User: Which surface of the target does this binder cover? The target is a SET domain-containing protein from Pezizales, possibly just one domain of it, and the binder is a 65-residue minibinder.
Target sequence: MPALRPPPFEIRPLPSKGLGVIATAFIPTNTLLLVSSPLLLLFSPTGTTHTNPLSAARILTAYASLPPHLRAAYDALSAAPTEENRVLGVWKSNNFCLDDQGTVNAVFDLPSRLNHSCLGGENARWEWDAGVGVMRFWAERDIQEGEEITHCYHPDWRMGTKNRRIALQEEYDFFCECVVCLDPSEDP
Starting binder: MVTIRKFKTKEGKKYLLVKINGLIVIIDLEDEAEKVEFKINGETIIINLDKETGEPIEVEIIKEE

Co-folded model of the target and the binder:
């Protein structure tokens, strides 16, 4: 029987950032951090966009069908303040685009708790295993005890700090202060 | 346990709400779709639909491992 051990991280309040996931022990590179099934998954075989009014109705219908304990997990996630309907705000702030074609999008519980760092400053990465239908997070490098675990929300972006901050503010409603954004030598 | 419900928006777009062991999957349906297949949590789900009504008529669950 596997031993019941706490994971090597926990959710903590962070100065000026709200909540974050903090390592509670040293975590070597390539350690599997977590495996997660989605709370809600949206499959659009033709790759429809998330801003279309059909998406709102689908998200609300899915939310209404959640079992109570999963609905509580969804409700506990942060919501974009620009969305008056909180259920839609949670989706906007927390959905992951799981494939390059935009056909699979999902909200998760634990994966949604990890904060952003721009590319090069993050210490975790995620992969959607479409052959199994789960998300996995891995340590991208050694993570020290006390260090925040982060991933890059948009690893495909190739823009300078000013434009990244504008895009992140618009999409996620926060001002990025990660190590990459605070280093003026990283501004292209 | 798998449950499936068909919905339609005010604009006439059809979708399925699929509940699989508590997980919720929303699937946009193409017009005249007869079959939907997807993978979630280690299982392959195949849903056959009635061509005339669009109602789900058969669900097959295949464990991949």
């Amino acid at each position: 029987m596997p031993a019941l051990r706490p994971p090597p991280f926990e959710i903590r309040p962070l100065p000026s950032k709200g909540l974050g996931v903090i390592a509670t022990a040293f975590i070597p590179t390539n350690t599997l951090l977590l495996v997660s099934s989605p709370l809600l998954l949206l499959f659009s075989p033709t790759g429809t966009t998330h801003t279309n009014p059909l998406s709102a109705a689908r998200i609300l219908t899915a939310y209404a069908s959640l079992p109570p304990h999963l609905r509580a997990a969804y409700d506990a996630l942060s919501a974009a303040p620009t969305e008056e309907n909180r259920v839609l705000g949670v989706w906007k702030s927390n959905n992951f685009c799981l494939d390059d074609q935009g056909t699979v999008n999902a909200v998760f519980d634990l994966p949604s708790r990890l904060n952003h760092s721009c590319l090069g400053g993050e210490n975790a990465r995620w992969e959607w295993d479409a052959g199994v239908g789960v998300m996995r997070f891995w340590a991208e490098r050694d993570i020290q005890e006390g260090e925040e675990i982060t991933h890059c929300y948009h690893p495909d972006w190739r823009m300078g700090t000013k434009n990244r901050r504008i895009a992140l503010q618009e999409e996620y409603d926060f001002f990025c202060e990660c190590v990459v954004c605070l280093d003026p030598s990283e501004d292209p | 346990m798998v449950t499936i419900r068909k919905f339609k928006t005010k604009e006439g777009k059809k979708y399925l709400l699929v509940k699989i062991n508590g997980l919720i999957v929303i699937i946009d349906l193409e017009d005249e779709a007869e079959k939907v297949e997807f993978k979630i949590n280690g299982e392959t789900i195949i849903i056959n639909l009635d061509k005339e009504t669009g109602e789900p008529i058969e669900v097959e669950i295949i464990k991949e491992e």

Advisor: It covers the target's L39–F43 strand, the helix face from A57 to S65, and a loop around G131. The binder's third strand pairs with that target strand, backbone to backbone. All structures and binding effects here are computed predictions, not laboratory measurements.

User: Would ordering G42→N give me a better binder than the starting one?

Advisor: No, a predicted equivalent, so glycine stays. This binder loop residue trades a backbone hydrogen bond with target V132 for one with G131. Elsewhere, binder K19 and L23 lose their contacts with target S65 and S37, at no apparent net cost.

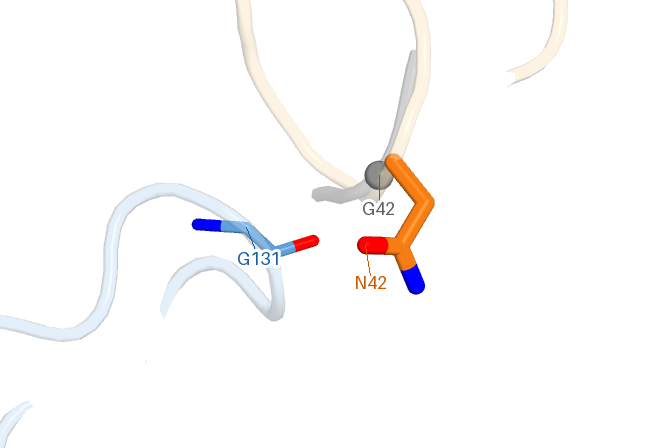
G42→N near target G131, with the old binder laid onto the new pose, the old residue gray, the new orange and the target blue. These views use one predicted model apiece and draw its polar contacts as dashes; the description keeps to bonds found in a majority of the models.

User: Does K13→E strengthen or weaken the complex?

Advisor: It is predicted to strengthen it, and becomes the best design so far. On the binder's second strand, lysine only grazes target L54. Glutamate rests against L54 and forms a salt bridge with target R58, plausibly turning charge repulsion into attraction.

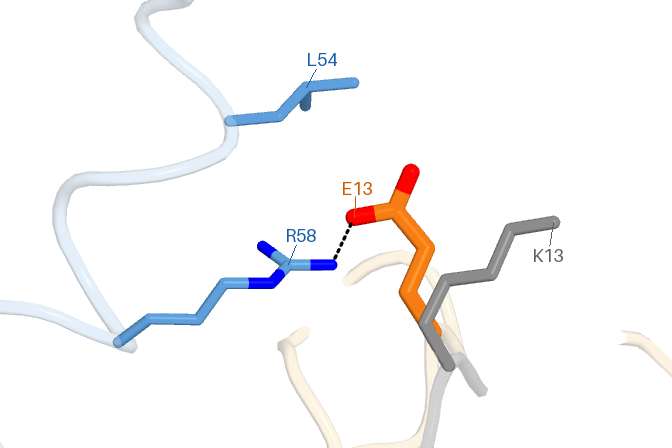
K13→E beside target L54 and R58.

User: Is E13→F likely to make that design stickier?

Advisor: No, likely unchanged, so glutamate stays. Phenylalanine still contacts target L54, but the salt bridge goes, as does binder Y15's packing against target T61. Perhaps removing lysine's positive charge matters more than the bridge, or the ring compensates for its loss.

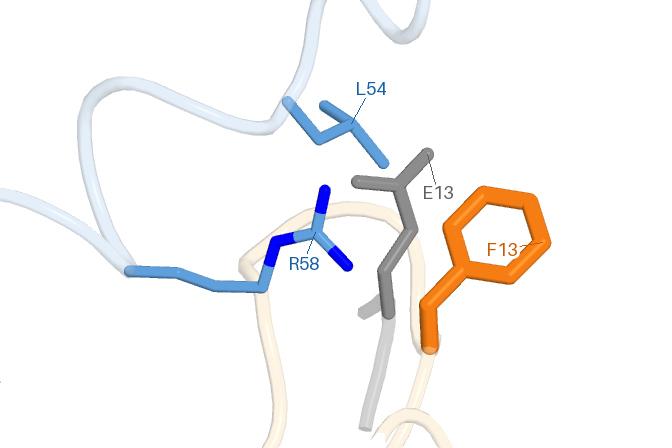
E13→F beside target L54 and R58.

User: Would ordering I24→V with N41→M give me a better binder?

Advisor: Yes, a better one by prediction, and both edits carry forward. On the pairing strand, valine keeps the backbone bond to target L41 and the contacts with L40, A62 and L66. It leaves target S65, which binder K19 now leans on. Binder loop residue 41 goes from skimming the target's A130–G133 loop to a backbone bond with A130. Neither edit can be credited alone.

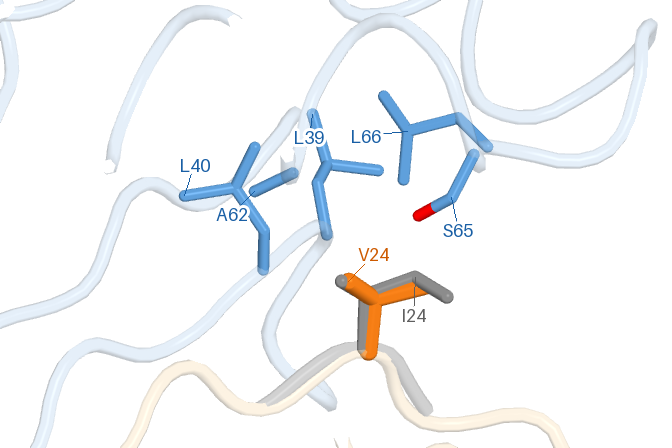
I24→V among target L40, A62, S65 and L66.

User: Does D28→S strengthen or weaken the complex?

Advisor: It does neither in the model, so aspartate stays. At the end of the binder's pairing strand, serine keeps the hydrogen bonds to target F43 and S44, and replaces the salt bridge to R58 with a hydrogen bond. A small polar side chain seems sufficient.

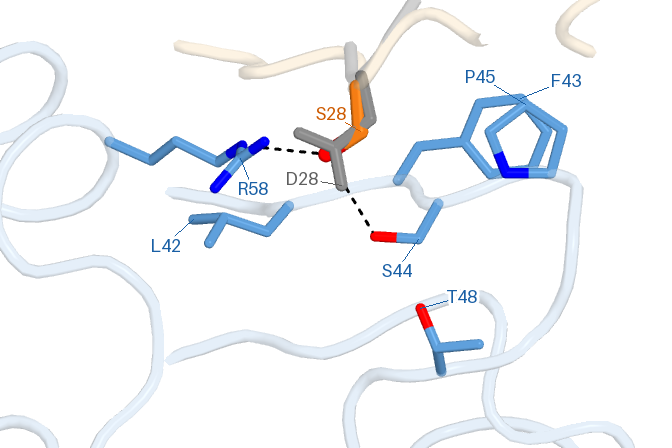
D28→S near target F43, S44 and R58.

User: Is F7→N likely to make the binder stickier?

Advisor: No, likely less sticky, and it is dropped. Phenylalanine on the binder's first strand lies against target T61, which asparagine hardly reaches. Binder L17 also loses T61, so the smaller polar residue probably leaves this helix patch poorly covered.

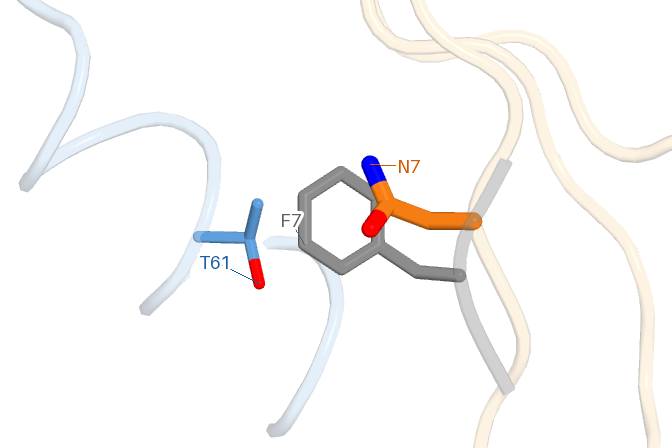
F7→N beside target T61.

User: Would ordering Y15→F with L17→F improve on the best design so far?

Advisor: No, this variant is predicted to be far worse. Both edits sit on the binder's second strand. Position 15 loses its hydrogen bond to target T61 and its contact with A57, while position 17 keeps S65 but loses T61. Binder K19 also lets go of S65. The missing hydroxyl, the added bulk or both could be responsible.

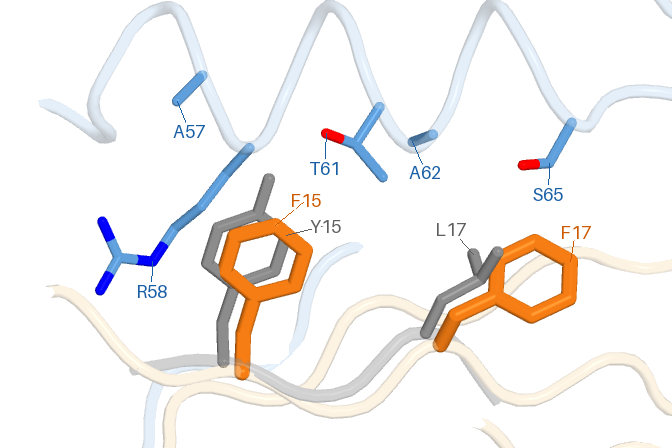
Y15→F and L17→F along target A57, R58, T61 and S65.

User: Does I26→H strengthen or weaken the complex?

Advisor: It is predicted to weaken it greatly. Isoleucine, midway along the binder's pairing strand, makes backbone bonds with target L41 and F43 and nestles against L42, R58 and A62. With histidine, no reliable bound arrangement emerges. A polar ring probably fits badly in this largely nonpolar space.

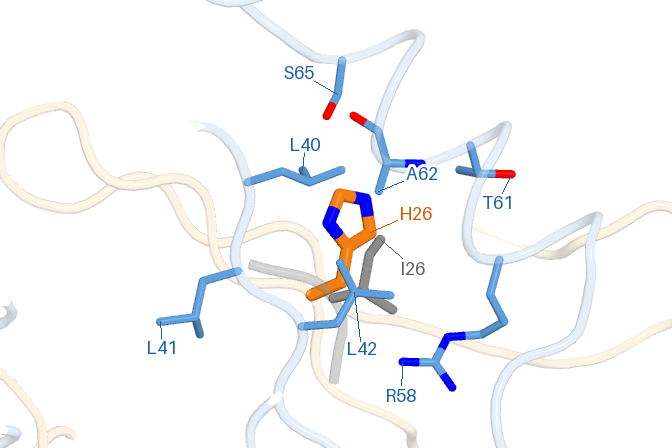
I26→H amid target L41, L42, R58 and A62.

User: Is F7→W likely to make the binder stickier?

Advisor: No, likely less sticky, so phenylalanine stays. Tryptophan still meets target T61, but binder L17 loses T61, and binder V24 trades target L40 for S65. With both a smaller and a larger replacement faring worse, phenylalanine's particular fit seems to matter.

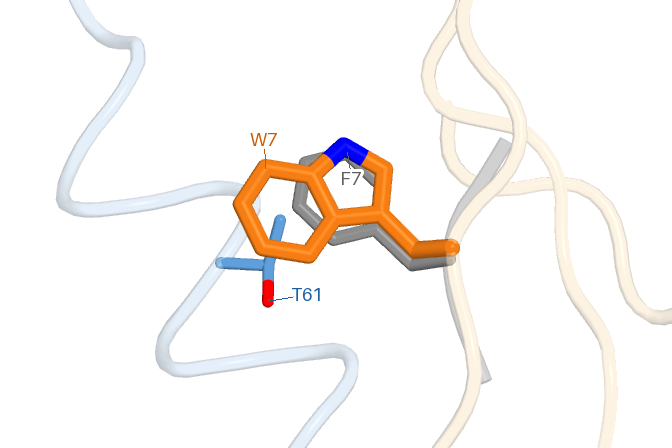
F7→W beside target T61.

User: Would ordering L17→M with V24→I give me a better binder?

Advisor: No, a far worse one, the model predicts. Methionine retains leucine's contacts with target T61 and S65. Isoleucine gains target S65 but loses L40, and binder F38 comes off target F43. The starting binder also has I24, which casts some suspicion on methionine or the combination, but the contacts do not explain so large a drop.

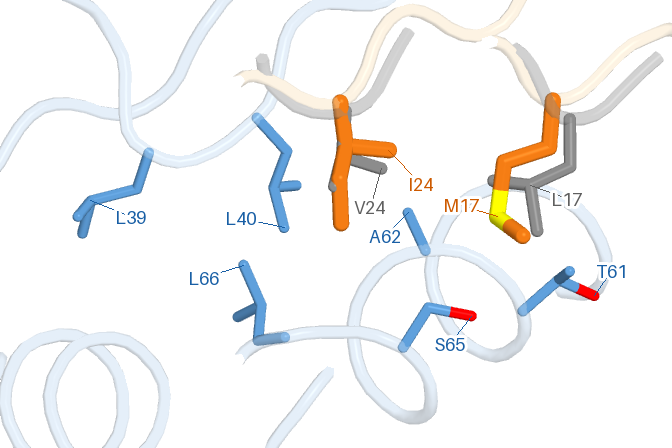
L17→M and V24→I near target L40, T61, A62, S65 and L66.

User: Do E43→L and I45→L together strengthen or weaken the complex?

Advisor: They are predicted to strengthen it, and both join the best design so far. These positions on the binder's fifth strand make no lasting target contact before or after. An effect on the binder's own fold is possible, but the contacts offer no explanation.

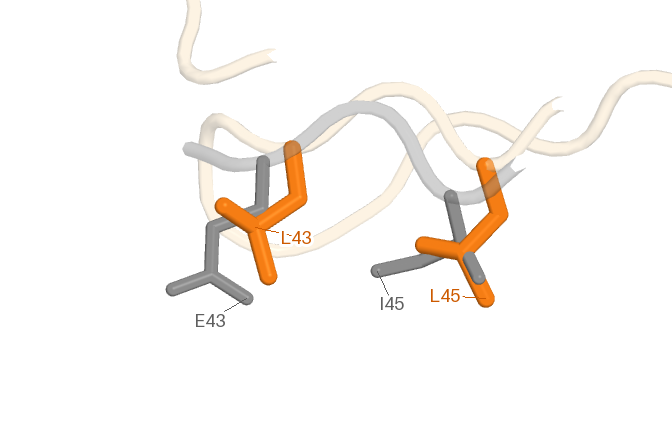
E43→L and I45→L, with no target residue close enough to draw.

User: Is V25→I with M41→R likely to make the binder stickier?

Advisor: No, likely less sticky, and both are dropped. On the pairing strand, isoleucine touches target L41 just as valine does. In the binder's loop, arginine keeps the backbone bond to target A130 and adds contact with V132. Extra bulk or charge may hurt, though the contacts do not show why.

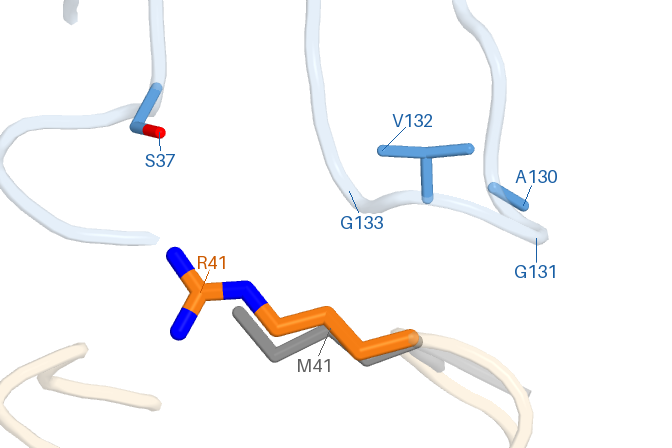
M41→R beside the target's A130–G133 loop.

User: Would ordering E11→G with V36→L give me a better binder?

Advisor: No, the prediction is an equivalent one, so neither is kept. Binder loop position 11 has no stable target contact either way. On the fourth strand, leucine settles against target P45, which valine only brushes, but binder L17 loses target T61. The changes may offset each other.

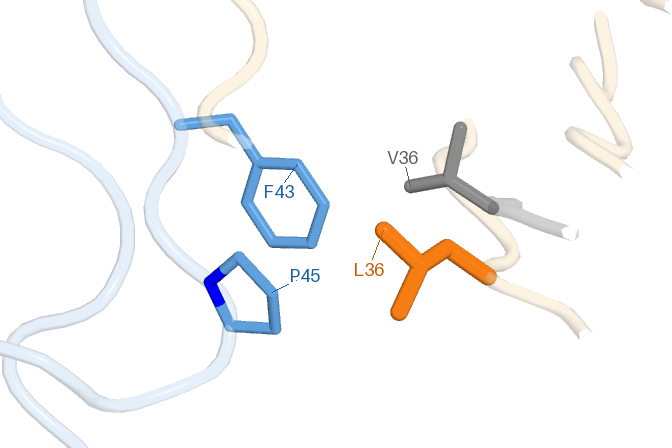
V36→L near target F43 and P45.

User: Does K14→W strengthen or weaken the complex?

Advisor: It is predicted to strengthen it, making this variant the best design so far. Neither residue at this second-strand position holds a target contact, so the effect is probably indirect. Binder E30 leaves target T46 for a salt bridge with R58, and binder V36 gains target P45, although binder L17 loses T61.

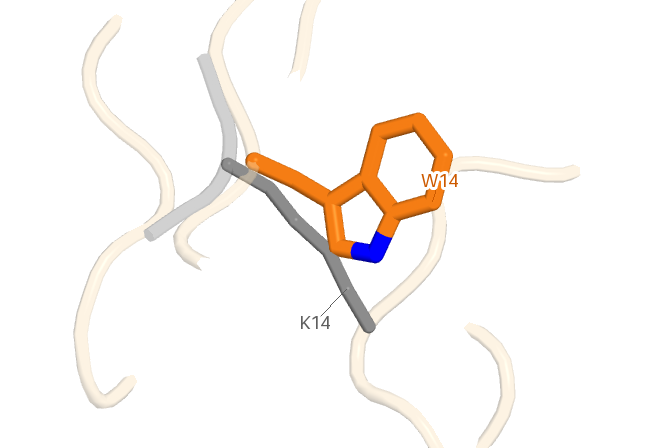
K14→W, with no target residue close enough to draw.

User: Is D28→L with I40→V likely to make the binder stickier?

Advisor: No, likely far less sticky, and the model cannot place this variant with confidence. Leucine's side chain cannot make the polar bonds to target S44 and R58 that both aspartate and serine provide. Valine shortens a fourth-strand side chain that rests on target W128. Either edit could contribute.

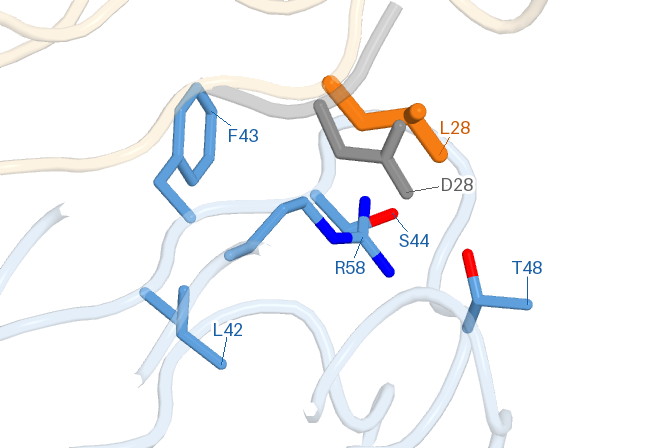
D28→L near target F43, S44 and R58.

User: Would ordering F38→Y with I40→H give me a better binder?

Advisor: No, it is expected to be far worse. These fourth-strand positions keep their partners, target L41 and F43 for 38 and target W128 for 40, but bring polar groups to a greasy patch, which may be costly. Elsewhere, binder L17 regains target T61, while binder E30 loses its salt bridge and V36 loses target P45.

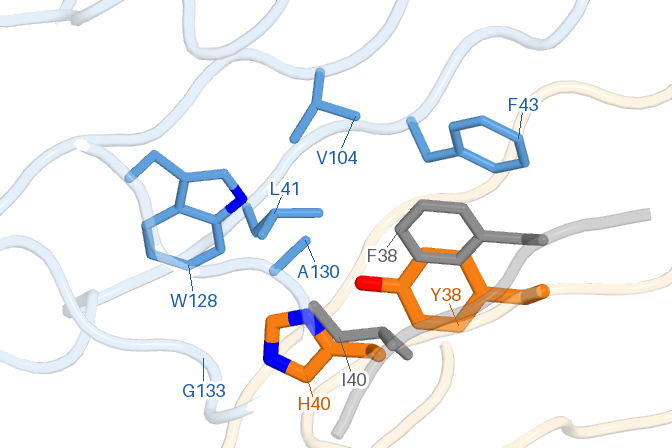
F38→Y and I40→H near target L41, F43 and W128.

User: Which design comes out best overall?

Advisor: The one carrying K13→E, K14→W, I24→V, N41→M, E43→L and I45→L. It is predicted to bind far better than the start, with a confidently modelled interface.
Final binder: MVTIRKFKTKEGEWYLLVKINGLVVIIDLEDEAEKVEFKIMGLTLIINLDKETGEPIEVEIIKEE

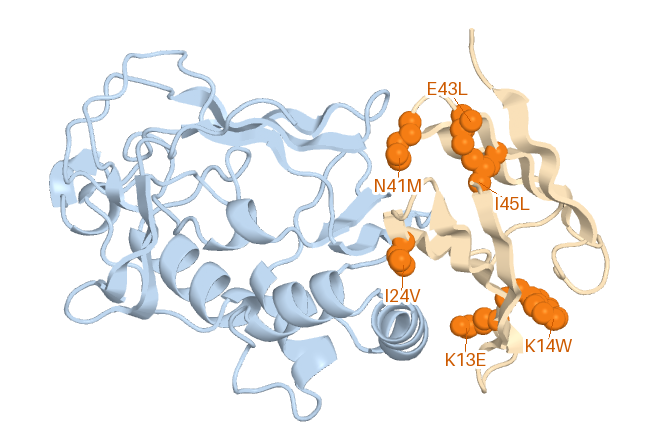
The whole final complex, with the target pale blue, the binder pale orange and side chains that differ from the start as orange spheres.

User: What does this target want from a binder?

Advisor: The predictions favor a strand paired with target L41 and F43, with nonpolar V24 and I26 tucked between the target's strand and helix. Along that helix they favor binder F7, Y15 and L17, including the tyrosine's hydrogen bond to target T61. Near target R58 they favor acidic partners at binder 13, 28 and 30, though phenylalanine at 13 or serine at 28 does about as well. Binder F38 and I40 supply nonpolar cover for target L41, F43 and W128, while the loop at 41 and 42 bonds through its backbone. Binder W14 and the L43 and L45 pair are favored without direct contact.

The predictions argue against lysine at binder 13, histidine at 26, and asparagine or tryptophan at 7. Replacing L17, putting leucine at 28, or adding polar groups at 38 and 40 also looks risky, though that evidence comes only from paired edits.